Redesigning a minibinder against an Erwinia YCII-related protein

The target is a YCII-related domain-containing protein from Erwinia tracheiphila.

Target sequence: MYIVSLSYTRPMADVEALLDAHHNWLDHYFSNGIFLAAGWKDPHTGGVIITCDIDRDQLDAILTENAFTAVASYEVTKPA

Starting binder sequence: SDESNRELRKILEELIYILIRFLGDNEDEEEDVDRFHFYVREDLTEDEAIEVLRVIIRLIIELLEEEHD

Co-folded model of the target and the binder:
Amino acid sequence: MYIVSLSYTRPMADVEALLDAHHNWLDHYFSNGIFLAAGWKDPHTGGVIITCDIDRDQLDAILTENAFTAVASYEVTKPA
Amino acid sequence: SDESNRELRKILEELIYILIRFLGDNEDEEEDVDRFHFYVREDLTEDEAIEVLRVIIRLIIELLEEEHD
């Protein structure tokens, strides 16, 4: 299981322009079972995604598909 | 079974909602309870739901520690 933390690095107007693409990406990976849960720490700072225990290289490829790579930094944690 | 998974998911969602309300009602906070939003996949197994709950509890504890400044 991974915890993926997103922190916005751009103004909210730039983030909002990408929301549709981001939501489609979320829906795809929720539908195929890879994403277990998602949450927002604060609607203005970023969010978190909880994933199943896949290969780390596979997770990294999935994360590069996210439109939010242009407006957020990512941190990946594997809980004990 | 499917019925057990639905019950566990419902309990998980209620626990998350209570935790979010607790964070929103802290003495140092005047923001509404929408500050933390969680969506949980509908068809989690019991094992998946338990692991998600453990992670969410840790995230909420970390957020509480971050805010005590």
């Amino acid at each position: 299981m991974y915890i993926v933390s997103l922190s916005y690095t751009r103004p909210m107007a730039d983030v909002e322009a990408l929301l549709d693409a981001h939501h489609n990406w979320l829906d795809h990976y929720f539908s195929n079972g890879i994403f277990l849960a998602a949450g927002w720490k604060d609607p203005h700072t970023g969010g978190v995604i909880i994933t199943c225990d896949i290969d780390r290289d596979q997770l990294d490829a999935i994360l590069t598909e996210n439109a939010f790579t242009a407006v957020a930094s990512y941190e990946v944690t594997k809980p004990a | 079974s499917d019925e057990s998974n639905r019950e566990l998911r419902k309990i998980l969602e209620e626990l998350i909602y209570i935790l979010i309300r607790f964070l929103g009602d802290n003495e140092d906070e005047e923001e509404d309870v929408d500050r933390f939003h969680f969506y949980v996949r509908e068809d989690l197994t019991e094992d998946e739901a338990i692991e998600v709950l453990r992670v969410i509890i840790r995230l909420i504890i970390e957020l509480l520690e971050e805010e005590h400044d």

Every structure and effect described here is a computer prediction, and none has been confirmed by experiment.

We begin with p.Val40Asp, which is predicted to be strongly deleterious relative to the starting binder, our first reference. Val40 lies in the binder's strand and only brushes target Leu36 and Ala37. With aspartate there, no reliable complex emerges. Valine suits a strand, whereas aspartate is a poor strand former and would bring a charge close to nonpolar side chains, so either property could be responsible.

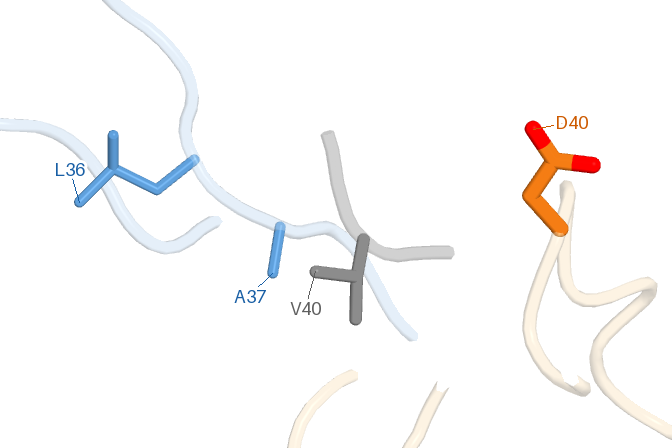
The p.Val40Asp variant laid onto the earlier pose near target Leu36 and Ala37, with the old side chain gray, the new one orange and target residues blue. Dashes in these pictures mark polar contacts in a single prediction; the text counts only contacts that most of the models share.

Round two combines p.Tyr39Leu + p.Val40Pro + p.Glu48Ala + p.Leu63Thr, and predicted affinity is far lower. In the reference, binder Tyr39 rests against target Phe30 and shares a backbone hydrogen bond with target Ala38, while the helical Glu48 and Leu63 hardly reach the target. The variant cannot be placed with confidence. Proline lacks an amide hydrogen and may disrupt the strand, but we cannot separate its effect from the others.

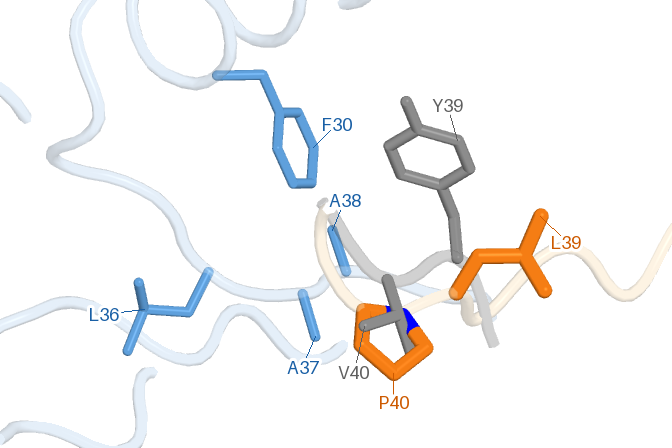
The changes p.Tyr39Leu + p.Val40Pro, with target Phe30, Leu36, Ala37 and Ala38.

Next, p.Arg35Lys + p.Phe36Leu + p.Phe38Met + p.Arg41Gln is computed to be highly unfavorable. Binder Arg35 makes only glancing contact, but Phe36 leans on target Lys41 and Phe38 on target Gly39. Binder Arg41 lies against target Phe30, Gly33 and Leu36, hydrogen bonding to the backbone of the latter two. Again there is no dependable pose, so we cannot tell which change along this stretch does the damage.

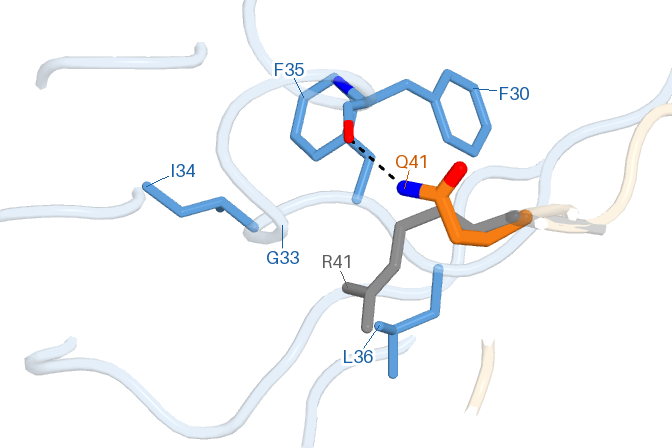
The change p.Arg41Gln, with target Phe30, Gly33 and Leu36.

Round four makes p.Val52Met, in the binder's second helix, and it is predicted to boost binding. Valine touches target Leu36 and Ile50; the longer, flexible methionine keeps both and reaches target Met1, probably filling this hydrophobic patch better. The pose also shifts. In the binder's first helix, Leu19 now meets target Ile3, and Ile20 meets target Gly39 and Lys41, while binder Phe38 loosens from target Gly39 and binder Val55 from target Ile50. This becomes the reference.

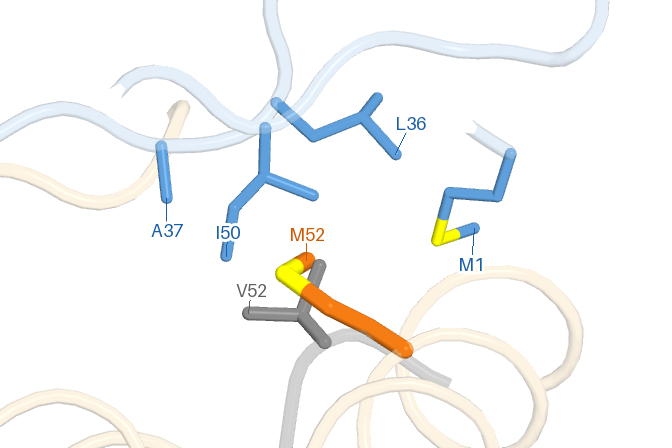
The change p.Val52Met, with target Met1, Leu36 and Ile50.

With p.Ile20Leu + p.Leu23Tyr + p.Phe38Met + p.Leu63Lys, predicted affinity is higher. Binder Leu20 keeps isoleucine's contacts with target Gly39, Lys41 and Val48, adds Trp40, and forms a backbone hydrogen bond with Asp42. At binder position 23, leucine touches target Val48, whereas tyrosine also spans Ile3, Ser5 and Lys41. A ring with a hydroxyl seems well matched to that partly polar surface.

Binder position 38 stays marginal and 63 has no lasting contact, so the first helix is the likelier source of the gain, though neither change there is isolated. Binder Leu19 loses target Ile3, and binder Phe36 loses target Trp40 and Asp42. All four changes enter the reference.

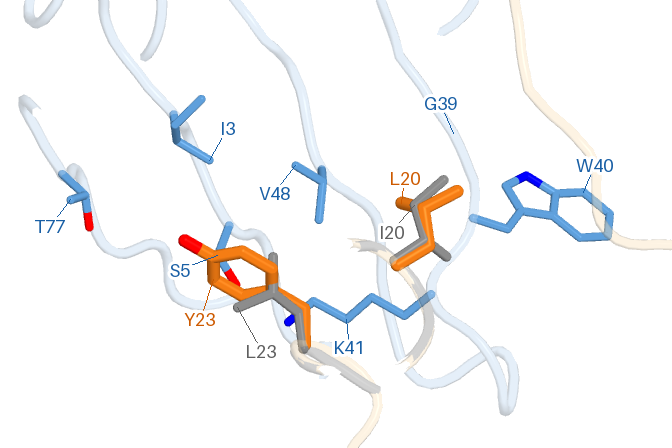
The changes p.Ile20Leu + p.Leu23Tyr, with target Ile3, Ser5, Gly39, Trp40, Lys41 and Val48.

The pair p.Arg21Lys + p.Met38Arg is predicted to diminish binding. Binder Lys21 sits against target Asp42 just as arginine does, and binder Arg38, like methionine, only skims target Ala38 and Gly39. The contacts do not explain the loss, and we keep the reference.

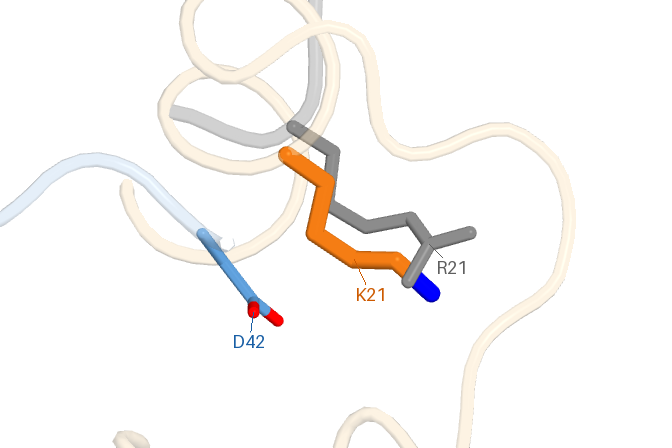
The change p.Arg21Lys, with target Asp42.

In round seven, p.Arg35His is predicted to be neutral. Neither side chain at this binder loop position holds a stable contact with the target, which fits the result. The change is not kept.

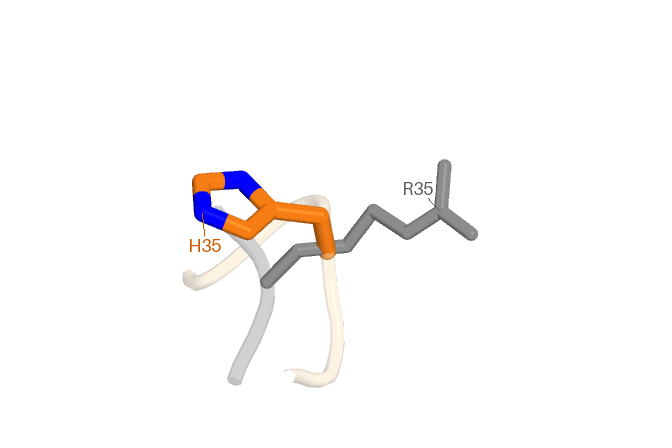
The change p.Arg35His, with no target residue close enough to be drawn.

Predicted affinity is essentially unchanged by p.Arg58Met, in the binder's second helix. Arginine grazes target Ala80, whereas methionine settles against Pro79. Meanwhile binder Asp32 comes close to target Asp42, and repulsion between them might offset the new packing. Arg58 stays.

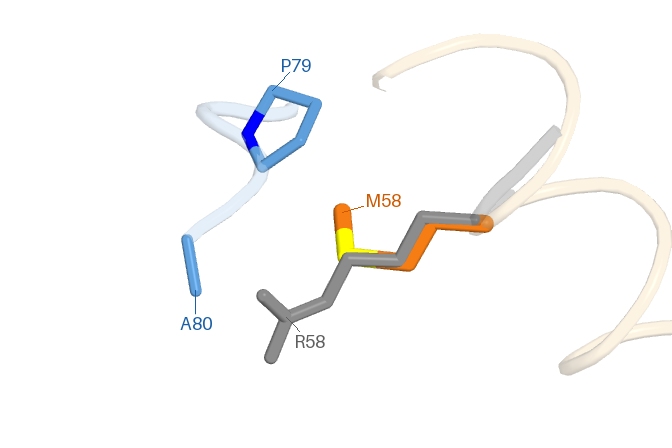
The change p.Arg58Met, with target Pro79 and Ala80.

On the same helix, p.Glu51Leu is computed to make no real difference. Glutamate and leucine both lie against target Met1, so making this contact more hydrophobic apparently adds little. The reference stands.

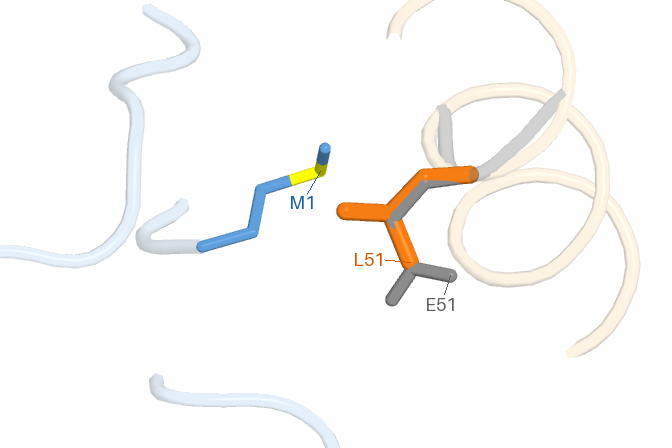
The change p.Glu51Leu, with target Met1.

Round ten brings p.Glu48Met + p.Leu59Phe, computed to be unfavorable. Binder Met48 packs against target Met1 and Leu36, which glutamate scarcely reaches. Binder Phe59 keeps leucine's contacts with target Ile3 and Pro79 and adds Thr77. Binder Leu19 also regains target Ile3, and binder Arg58 meets target Pro79. These gains leave the result unexplained, and they remind us that more contact need not mean a better design. Both changes are dropped.

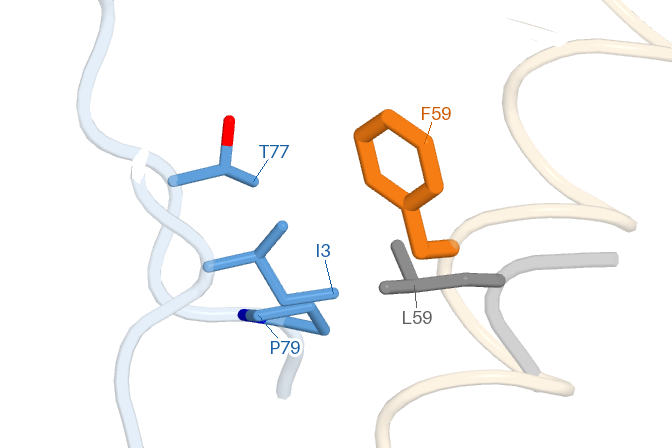
The change p.Leu59Phe, with target Ile3, Thr77 and Pro79.

Then comes p.Leu20Trp + p.Leu44Trp, predicted to diminish binding sharply. In the reference, binder Leu20 nestles among target Gly39, Trp40, Lys41 and Val48, and the binder's loop residue Leu44 covers target Leu36. With the tryptophans, no credible arrangement is found. Either large ring could be crowding its site.

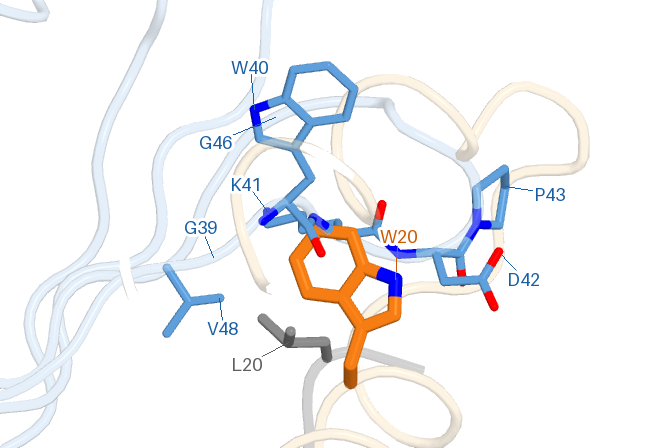
The change p.Leu20Trp, laid onto the earlier pose, with target Gly39, Trp40, Lys41, Asp42 and Val48.

For p.Leu20Trp + p.Val40Leu, predicted affinity is much lower. This time we have a pose to inspect. Binder Trp20 touches target Trp40, Lys41 and Val48 and hydrogen bonds to the Trp40 backbone, but leucine's contact with Gly39 and backbone bond with Asp42 are gone. Binder Leu40 presses on target Ala37, and its neighbor Tyr39 leaves target Phe30. Binder Ile16 and Phe36 pick up target Ile50 and Trp40, respectively. Extra bulk seems to unsettle the interface, though either change could contribute, and neither is kept.

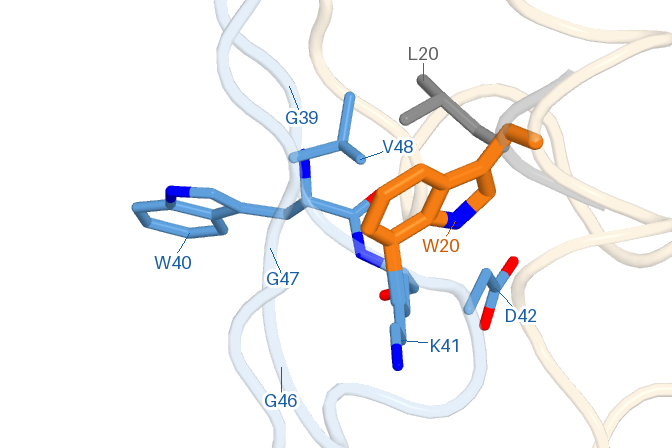
The change p.Leu20Trp, with target Gly39, Trp40, Lys41, Asp42 and Val48.

Round thirteen, p.Gly24Ala + p.Tyr39Gln, is predicted to be deleterious. Binder Gln39 preserves the contact with target Phe30 and the backbone bond with Ala38, but offers no aromatic face. In the first helix, Ala24 still grazes target Lys41 and Thr45 but, unlike glycine, not Asp42 or Pro43. Binder Leu20 also loses its backbone bond with target Asp42. The lost ring and the added methyl are both plausible causes, and the reference holds.

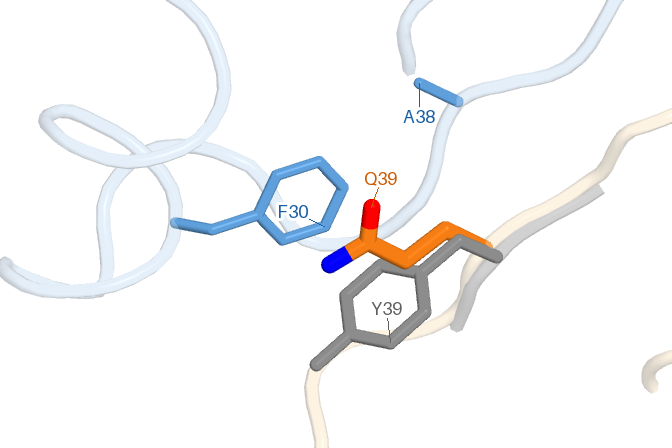
The change p.Tyr39Gln, with target Phe30 and Ala38.

Now p.Phe36Ile + p.Leu59Arg, which is predicted to be beneficial. Binder loop position 36 has no lasting target contact before or after. Binder Arg59 keeps leucine's packing against target Ile3 and Pro79, adds Thr77, and forms a salt bridge with Glu75, while binder Leu19 returns to target Ile3. The earlier Phe59 variant made those same packing contacts, so the salt bridge is the likeliest advantage, although neither substitution at 59 is tested alone. Both changes join the reference.

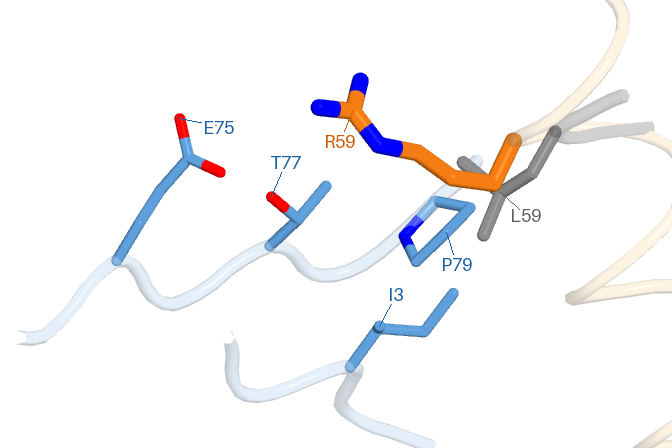
The change p.Leu59Arg, with target Ile3, Glu75, Thr77 and Pro79.

The set p.Leu20Pro + p.Tyr39Asp + p.Leu44Phe + p.Met52Ile is computed to be very unfavorable. All four binder positions touch the target in the reference, and the variant yields no trustworthy pose. Proline could distort the first helix, aspartate is a poor partner for target Phe30, phenylalanine may crowd target Leu36, and isoleucine may fall short of target Met1. We cannot apportion the blame.

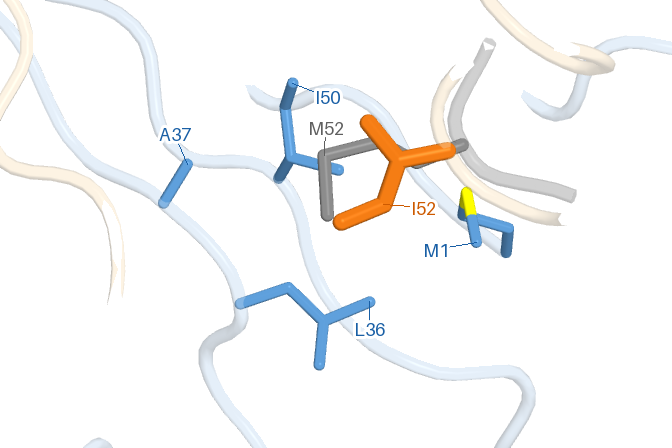
The change p.Met52Ile, with target Met1, Leu36 and Ile50.

With p.His37Pro + p.Arg41Ala, the predicted effect is neutral. Binder Pro37 retains histidine's packing and backbone bond with target Trp40, presumably through its carbonyl. Binder Ala41 gives up target Gly33 but still touches Phe30 and Leu36 and keeps the backbone bond with Leu36. Binder Ile36 also meets target Asp42. Backbone pairing seems to matter more here than these particular side chains. The reference is unchanged.

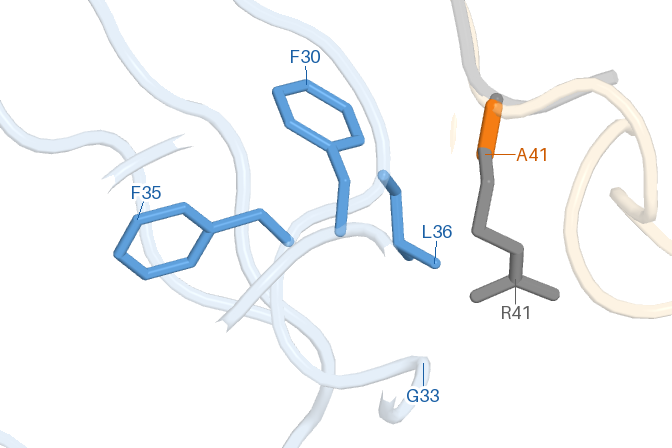
The change p.Arg41Ala, with target Phe30, Gly33 and Leu36.

In round seventeen, p.Asn26Ile is predicted to diminish binding. Asparagine, in a binder loop, hydrogen bonds to target Asp42 and lies against it and Pro43. Isoleucine's side chain cannot make that bond and only brushes target Lys41. The first helix is affected too: Leu20 gains target Gly47 but loses its bond with Asp42, Arg21 leaves target Asp42, and Tyr23 leaves target Ile3. A new backbone bond from binder Arg35 to target Asp42 evidently does not compensate. Asn26 probably anchors this region, and it stays.

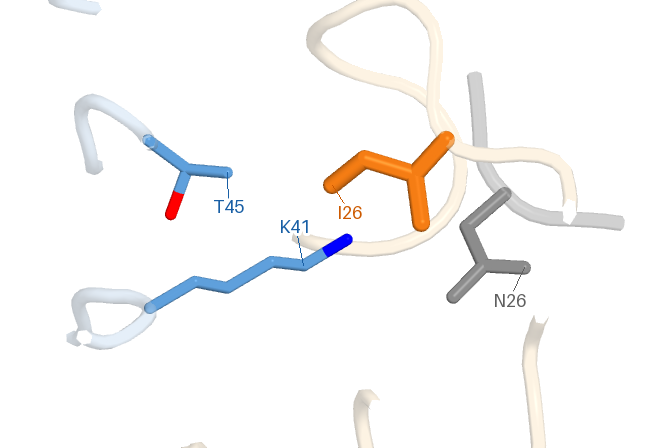
The change p.Asn26Ile, with the old binder laid onto the new pose beside target Lys41 and Thr45.

Predicted affinity is far lower with p.Leu20Phe. Binder Phe20 keeps target Gly39, Val48 and the backbone bond with Asp42, but trades Trp40 and Lys41 for Ala38, and binder Leu19 loses target Ile3. This change stands alone, and together with the tryptophan variants it suggests that the site fits an aliphatic side chain better than a large ring. We retain leucine.

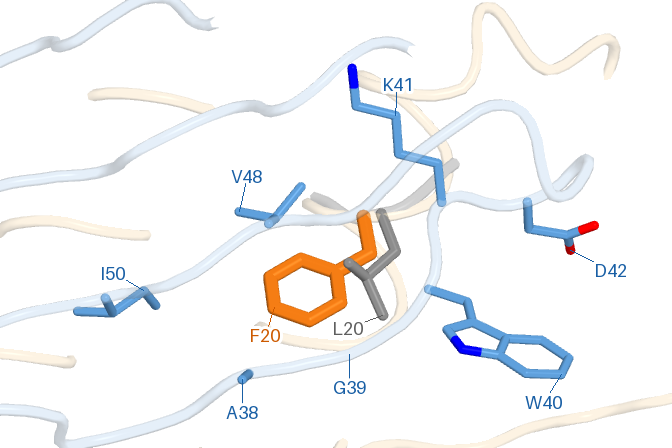
The change p.Leu20Phe, with target Ala38, Gly39, Trp40, Lys41, Asp42 and Val48.

The best design is therefore the reference from round fourteen, carrying p.Ile20Leu + p.Leu23Tyr + p.Phe36Ile + p.Phe38Met + p.Val52Met + p.Leu59Arg + p.Leu63Lys. Its interface is modelled with confidence, and its predicted affinity is far higher than that of the starting binder.

Final binder sequence: SDESNRELRKILEELIYILLRFYGDNEDEEEDVDRIHMYVREDLTEDEAIEMLRVIIRRIIEKLEEEHD

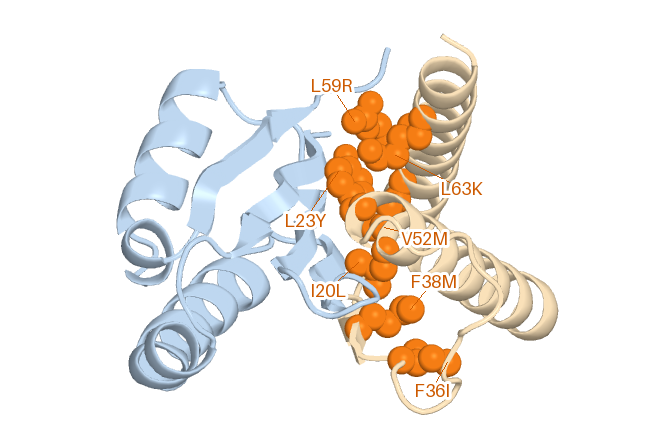
The final complex, with the target pale blue, the binder pale orange and the side chains that differ from the start as orange spheres.

So what does this target want? The predictions favor a binder strand whose backbone pairs with target Leu36, Ala38 and Trp40 through binder positions 41, 39 and 37. They support keeping valine at 40 and, less directly, tyrosine at 39 against target Phe30, while the side chains at 37 and 41 appear more forgiving.

In the first helix, they favor leucine at binder position 20, against target Gly39 to Lys41 and Val48, and tyrosine at 23, reaching target Ile3 and Ser5. Just beyond, position 26 benefits from a hydrogen bond partner for target Asp42, such as asparagine. In the second helix, they favor methionine at 52 for the hydrophobic patch of target Met1, Leu36 and Ile50, and probably arginine at 59 to pair with target Glu75.

The predictions argue against large aromatics at binder position 20, aspartate at 40 and isoleucine at 26. Making binder positions 51 or 58 hydrophobic brings no computed gain, so added side chains should be chosen for how their shape and charge match the target surface beside them.